Engineer: The target is the Toprim domain of the 65 kDa protein from Zymomonas mobilis subsp. mobilis.

Target sequence: YDLYIAESAIDAISVVGFLSPEKIKAGVKLLSTSGVRTSLTKTLRKIVEKASSVHIAYDWDAVGQRAASLLVGAIKAAFPTKKVENWLPP

Starting minibinder: QNYPGFGKKIDKSDSTEEKAKQVLGIMKYAGYKDDFTLKDALKIVNFIKQAGGKYRLYILVFPNKLEITEHPKDPSDPDLKEKTLELTFNN

Backbone model:
Amino acid sequence: YDLYIAESAIDAISVVGFLSPEKIKAGVKLLSTSGVRTSLTKTLRKIVEKASSVHIAYDWDAVGQRAASLLVGAIKAAFPTKKVENWLPP
Amino acid sequence: QNYPGFGKKIDKSDSTEEKAKQVLGIMKYAGYKDDFTLKDALKIVNFIKQAGGKYRLYILVFPNKLEITEHPKDPSDPDLKEKTLELTFNN
Repeated sequence: YDLYIAESAIDAISVVGFLSPEKIKAGVKLLSTSGVRTSLTKTLRKIVEKASSVHIAYDWDAVGQRAASLLVGAIKAAFPTKKVENWLPP
Repeated sequence: QNYPGFGKKIDKSDSTEEKAKQVLGIMKYAGYKDDFTLKDALKIVNFIKQAGGKYRLYILVFPNKLEITEHPKDPSDPDLKEKTLELTFNN
């Protein structure tokens, strides 16, 4: 599945509005960390491991983007071949 | 490349009703237009609101179903239990 990680559940639902209907029908998983997370917990690691791709959809301010960069780095370190990106809306 | 109403994050400070209207618009854009109602959107917003920052939320979007699960951040807290909101549609 394609995984999108956001700071809050409302932000996670907002991501749906940026995706094509075809991508939504193919299936997406949205996760809210309920806070800005910069590292992998054991639970988050398990979810990321199963994802085909990971998109970090944190806020577009300085704090959110710094946290997104850190989380992308942590995922790449744990899963070097995982497709992961800091996701910015089109 | 501004996307009216759907290229913008839902404002967290908006009222429950305003958040629900935006959720409704987003889900209609996603292809649930005839079966997804404002009542469904209100259920989603209220379900999220009751989590209060004590839960991680997983949202699964299927062609005919939306599923939201609240997982306790602290599994040892006896007052926190896993909860699921499931909405099904004829898409």

Analyst: All structures and binding outcomes here are computed, not measured.

Engineer: The first trial makes G7K and I44M in the binder. Loop residue G7 grazes target F18, and I44, in helix 2, grazes target I13. What happens?

Analyst: Predicted binding is about the same, so the start remains the parent, the design to beat. K7 stays marginal, and M44 settles against target I13 without evident benefit.

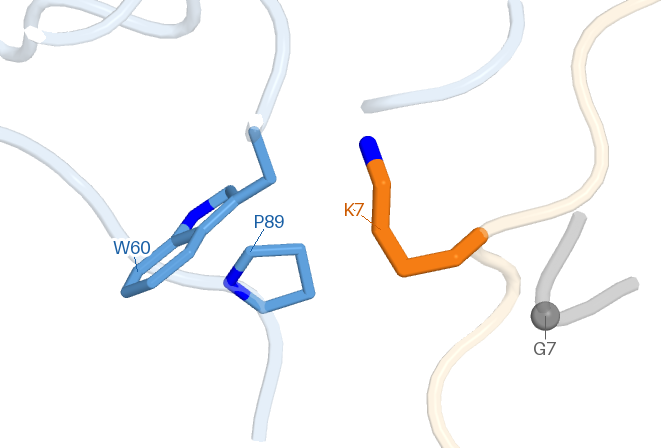
G7K near target W60 and P89, with the old binder overlaid on the new pose, the old residue gray, the new orange and the target blue. These views use one predicted model apiece and draw its polar contacts as dashes; the discussion ignores those that don't recur across predictions.

Engineer: What about I44V with L57V? L57, in strand 1, touches target A9 and shares a backbone hydrogen bond with target S32.

Analyst: This is a better predicted binder and becomes the parent. V57 keeps both contacts and also packs against target S32, while V44 only brushes target I13. Valine's preference for strands may help, though neither mutation is tested alone.

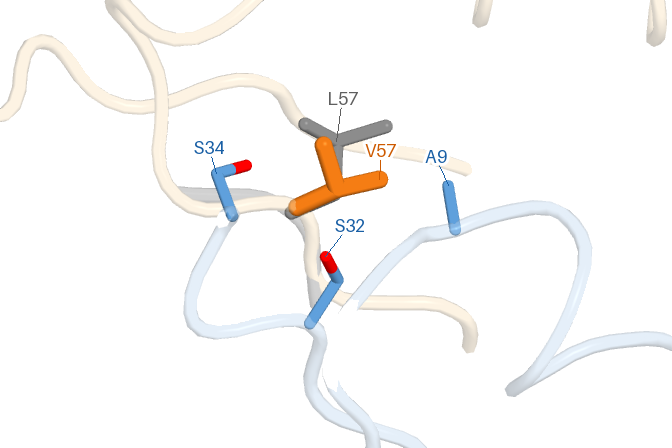
L57V beside target A9, S32 and S34.

Engineer: Next come I10S and I59V. The binder's loop residue I10 touches target I10 and hydrogen-bonds through its backbone to target S14. I59, in strand 1, lies against target I13 and L30.

Analyst: The pair gives a poorer predicted binder. V59 retains its contacts, but S10 disengages, the pose shifts, and salt bridges to target D11 and D59 disappear. Lost hydrophobic bulk at either position could be responsible.

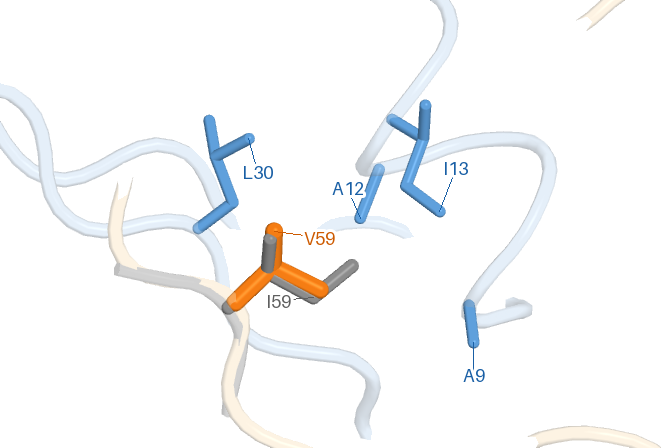
I59V among target A9, A12, I13 and L30.

Engineer: And V23Y with V57N? V23, in helix 1, skims target I10 and I13, while V57 rests on target A9 and S32.

Analyst: That is a poorer predicted binder. Y23 meets target I13 and N57 keeps the strand contacts, but binder Y29 and A30 lose contacts. The ring may displace helix 1, or asparagine may suit the strand less well.

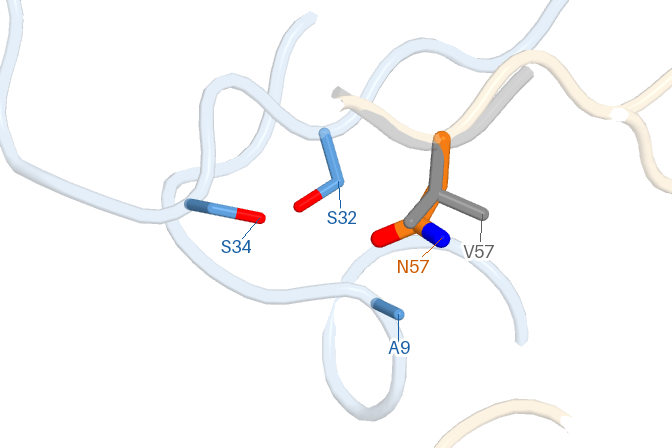
V57N beside target A9, S32 and S34.

Engineer: How do K9E and Y29K fare? Loop residue K9 forms salt bridges with target D11 and D59. Y29, in helix 1, covers target G17, L19, P21 and I24 and hydrogen-bonds to the L19 backbone.

Analyst: Predicted binding hardly changes, and the parent stays. E9 loses steady contact, and K29 touches only target G17. The pose shifts, bringing binder F6 onto target D11, A57 and P89, which may compensate.

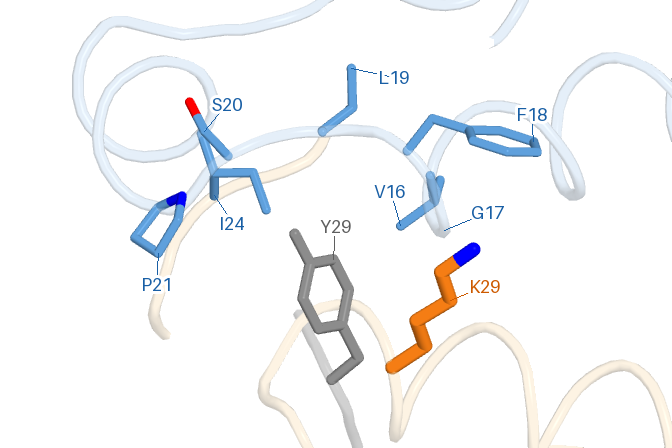
Y29K near target G17, L19, P21 and I24.

Engineer: Take F6S and M27Y. Loop residue F6 brushes target G17, and M27, in helix 1, lightly touches target I13 and V16.

Analyst: A poorer predicted binder results. S6 has no stable partner, Y27 remains peripheral, and binder Y58 leaves target K29. These small changes don't clearly explain the decline.

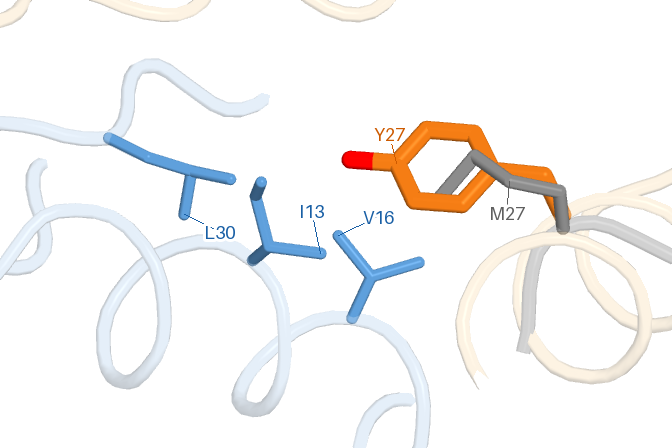
M27Y near target I13, V16 and L30.

Engineer: What does I26M do alone? I26, in helix 1, sits against target I13, V16 and G17.

Analyst: It gives a comparable predicted binder and isn't kept. M26 lies on target S14 and G17. Binder Y29 loses contacts while binder Y32 and V61 reach target I24, possibly an even trade.

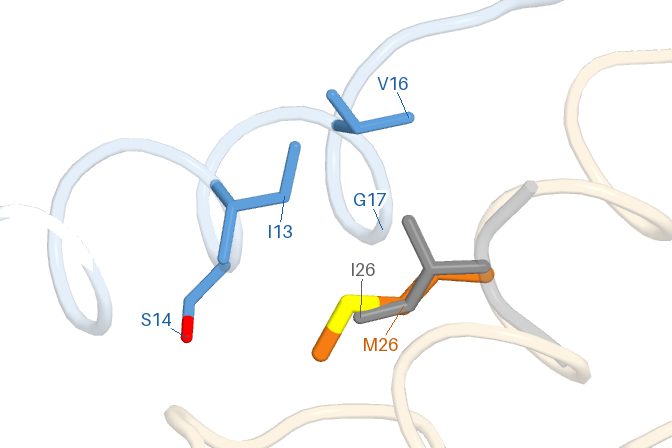
I26M beside target I13, S14, V16 and G17.

Engineer: Now K9E is paired with G52K. K9 bridges to the target's two aspartates, and loop residue G52 grazes target S34.

Analyst: This variant is a poorer predicted binder. E9 only skims target S14 and F18, and K52 finds no lasting contact. Losing the bridges may matter, but K9E was tolerated alongside Y29K, so replacing a flexible glycine may also contribute.

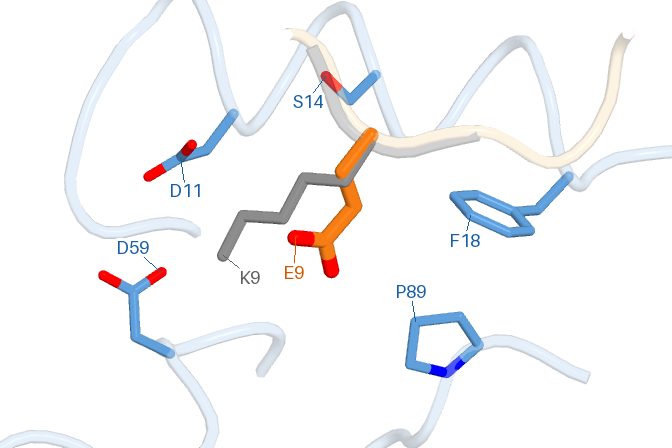
K9E near target D11, S14, F18 and D59.

Engineer: What about G5Q and F6N, where both original loop residues just reach target G17?

Analyst: Predicted binding is level with the parent, which stays. Neither new residue holds a contact, suggesting that those light touches contribute little.

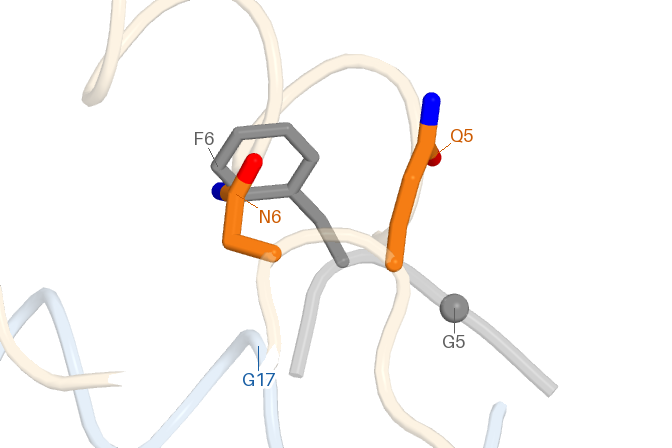
G5Q and F6N near target G17.

Engineer: Suppose V57L restores the leucine against target A9 and S32, together with N90G, at a loop position with no steady target contact.

Analyst: That makes a poorer predicted binder. L57 keeps the backbone bond to target S32 but stops packing on it, and G90 stays unengaged. This again suggests valine fits better, although the second mutation prevents a firm attribution.

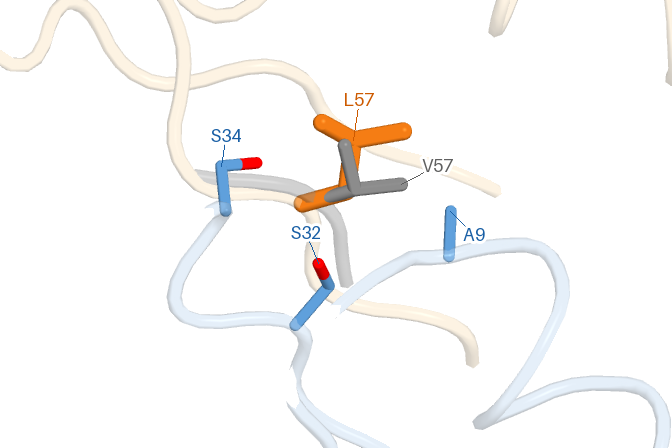
V57L beside target A9, S32 and S34.

Engineer: And F6V alone, replacing the ring that brushes target G17?

Analyst: It is a better predicted binder and is carried forward. V6 packs against target G17, and binder I48 trades target I13 for target I10. Glycine leaves the target's helix backbone exposed, and compact, nonpolar valine may fit there more closely than a ring or a polar group.

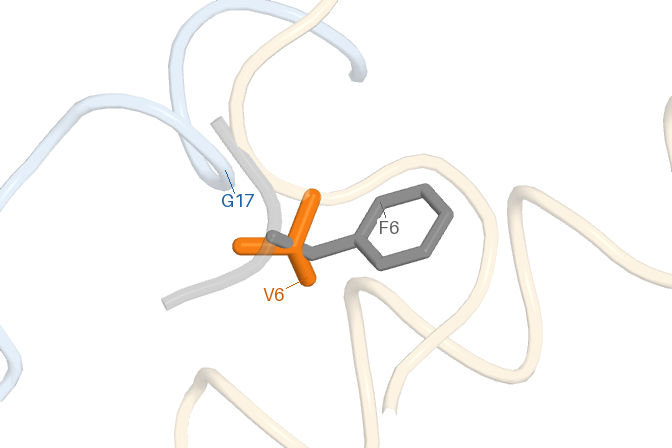
F6V beside target G17.

Engineer: Next are R56L and L60D in strand 1. R56 rests on target T43, and L60 on target K29.

Analyst: Together they make a better predicted binder, the new parent. L56 touches target T33 and T43, D60 forms a salt bridge with target K29, and binder V61 reaches target I24. Both added packing and charge pairing plausibly help.

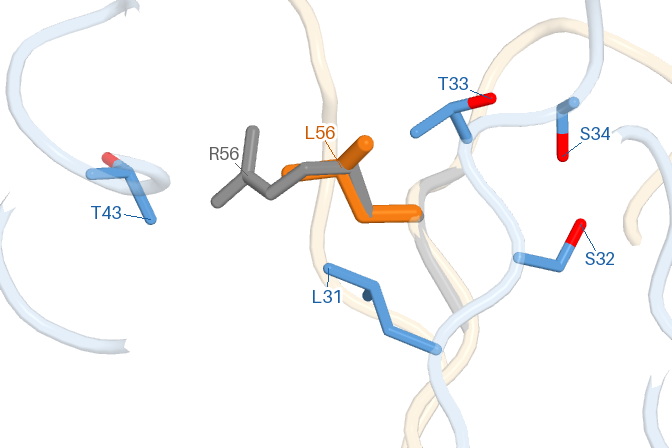
R56L near target L31, T33 and T43.

Engineer: How about Y29L with I59Y? Y29 lies over target G17, L19 and P21, and I59 against target I13 and L30.

Analyst: The result is a poorer predicted binder. Y59 adds packing on target A9 and A12 and a hydrogen bond to the A9 backbone, but L29 disengages, and binder V6 and G7 leave target G17. The new ring may crowd the interface, or the old one may be missed.

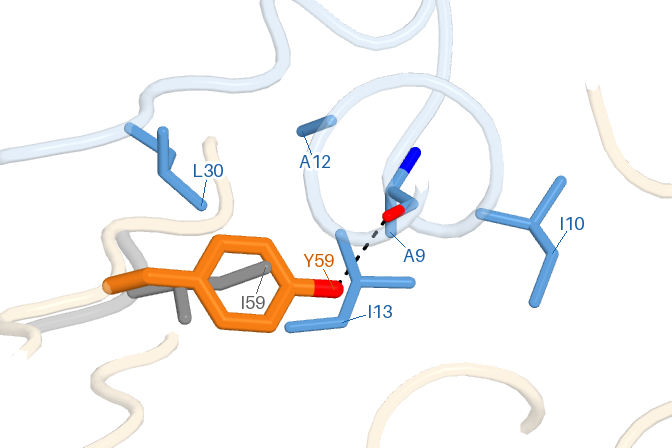
I59Y among target A9, A12, I13 and L30.

Engineer: Consider Y58E and E67R. Binder Y58, in strand 1, touches target L31 and I47, while E67, in strand 2, has no regular target partner.

Analyst: This is a better predicted binder, and both mutations join the parent. E58 gives up the hydrophobic contacts for a salt bridge with target K29, alongside binder D60. That pairing is a likely reason, though R67, still out of contact, could act indirectly.

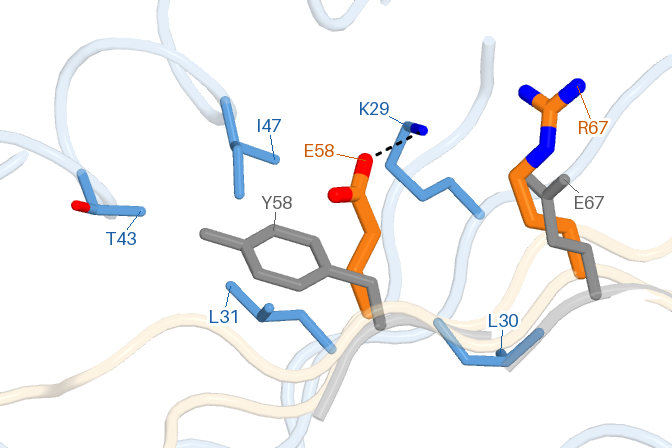
Y58E and E67R with target K29, L31, T43 and I47.

Engineer: What follows from K9L and I59E? K9 pairs with target D59, and I59 sits on target I13 and L30.

Analyst: A far poorer predicted binder. L9 swaps its salt bridge for contacts with target S14, G17 and F18, while binder V6 and G7 lose theirs with G17. E59 stays against the same hydrophobic residues, where burying a charge is probably costly.

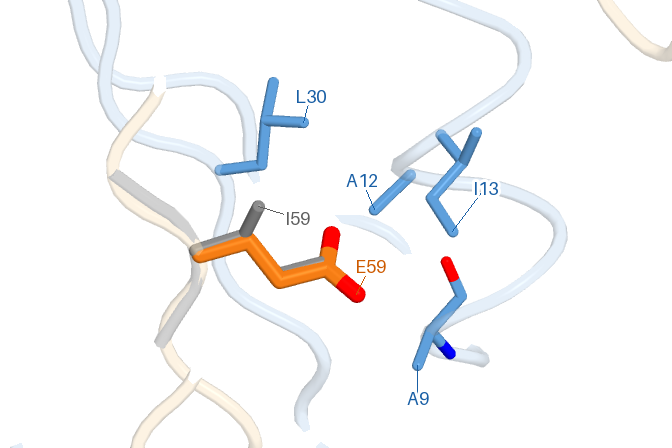
I59E among target A9, A12, I13 and L30.

Engineer: And I26M with I59L? Both isoleucines touch target I13, with I26 also on target V16 and G17, and I59 on target L30.

Analyst: This is a much poorer predicted binder. M26 lies on target S14 and V16, and L59 keeps the same partners. Since I26M was neutral on an earlier parent, leucine's different branching, or the combination, may be at fault. The contacts don't explain so large a drop.

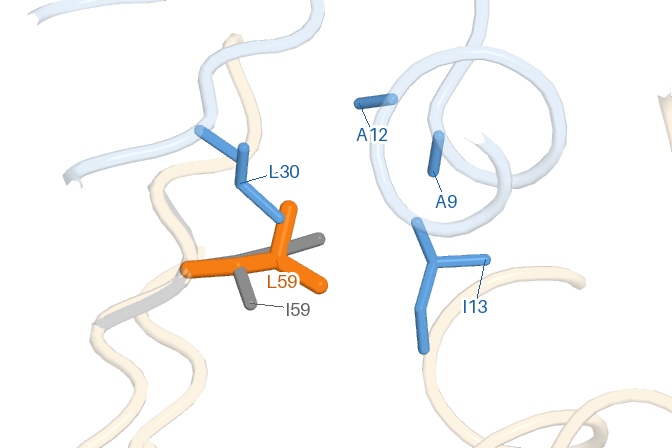
I59L among target A9, A12, I13 and L30.

Engineer: What of K12Y and I26W? Loop residue K12 touches target I10 and bridges to target D11, while I26 covers target I13, V16 and G17.

Analyst: They produce a far poorer predicted binder. Y12 loses contact, and W26 spreads over target I10, I13, S14 and G17. The pose shifts, and binder V6, G7 and K9 lose interactions. Tryptophan may be too bulky here, compounding the lost salt bridge.

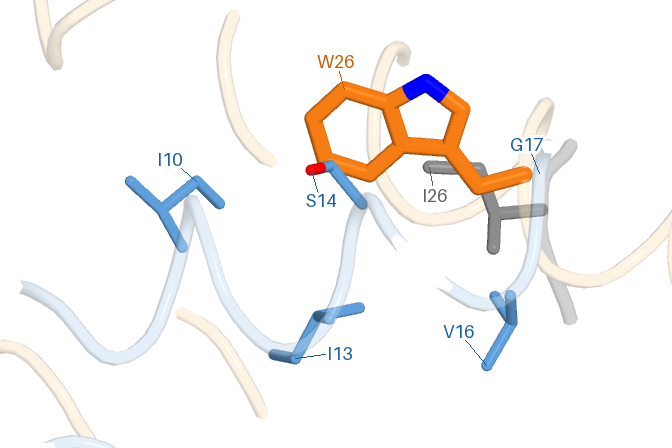
I26W beside target I10, I13, S14, V16 and G17.

Engineer: Which design comes out best overall?

Analyst: The one carrying F6V, I44V, R56L, L57V, Y58E, L60D and E67R. It is a far better predicted binder than the start, with a confidently modelled interface.

Its sequence: QNYPGVGKKIDKSDSTEEKAKQVLGIMKYAGYKDDFTLKDALKVVNFIKQAGGKYLVEIDVFPNKLRITEHPKDPSDPDLKEKTLELTFNN

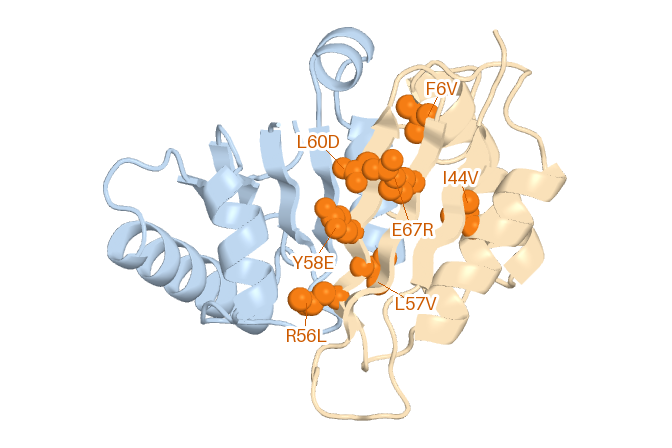
The final complex, with the target pale blue, the binder pale orange and side chains that differ from the start as orange spheres.

Engineer: So what does this target want from a binder?

Analyst: The predictions favor a strand that pairs with the backbone of target L30 and S32, using the beta-branched binder residues I59 and V57. Around them, they favor leucine at 56 against target T33 and T43, and acidic residues at 58 and 60 facing target K29.

Along the target's helical surface, the favored binder has a compact hydrophobic residue at 6, isoleucines at 10 and 26, and tyrosine at 29. Its lysines at 9 and 12 meet target D59 and D11, though 9 and 29 tolerate one joint change.

The predictions argue against charge or altered shape at 59, large rings at 23, 26 and 27, serine at 10, and leucine or asparagine at 57. Those cautions come from paired mutations, so each position's share remains an inference.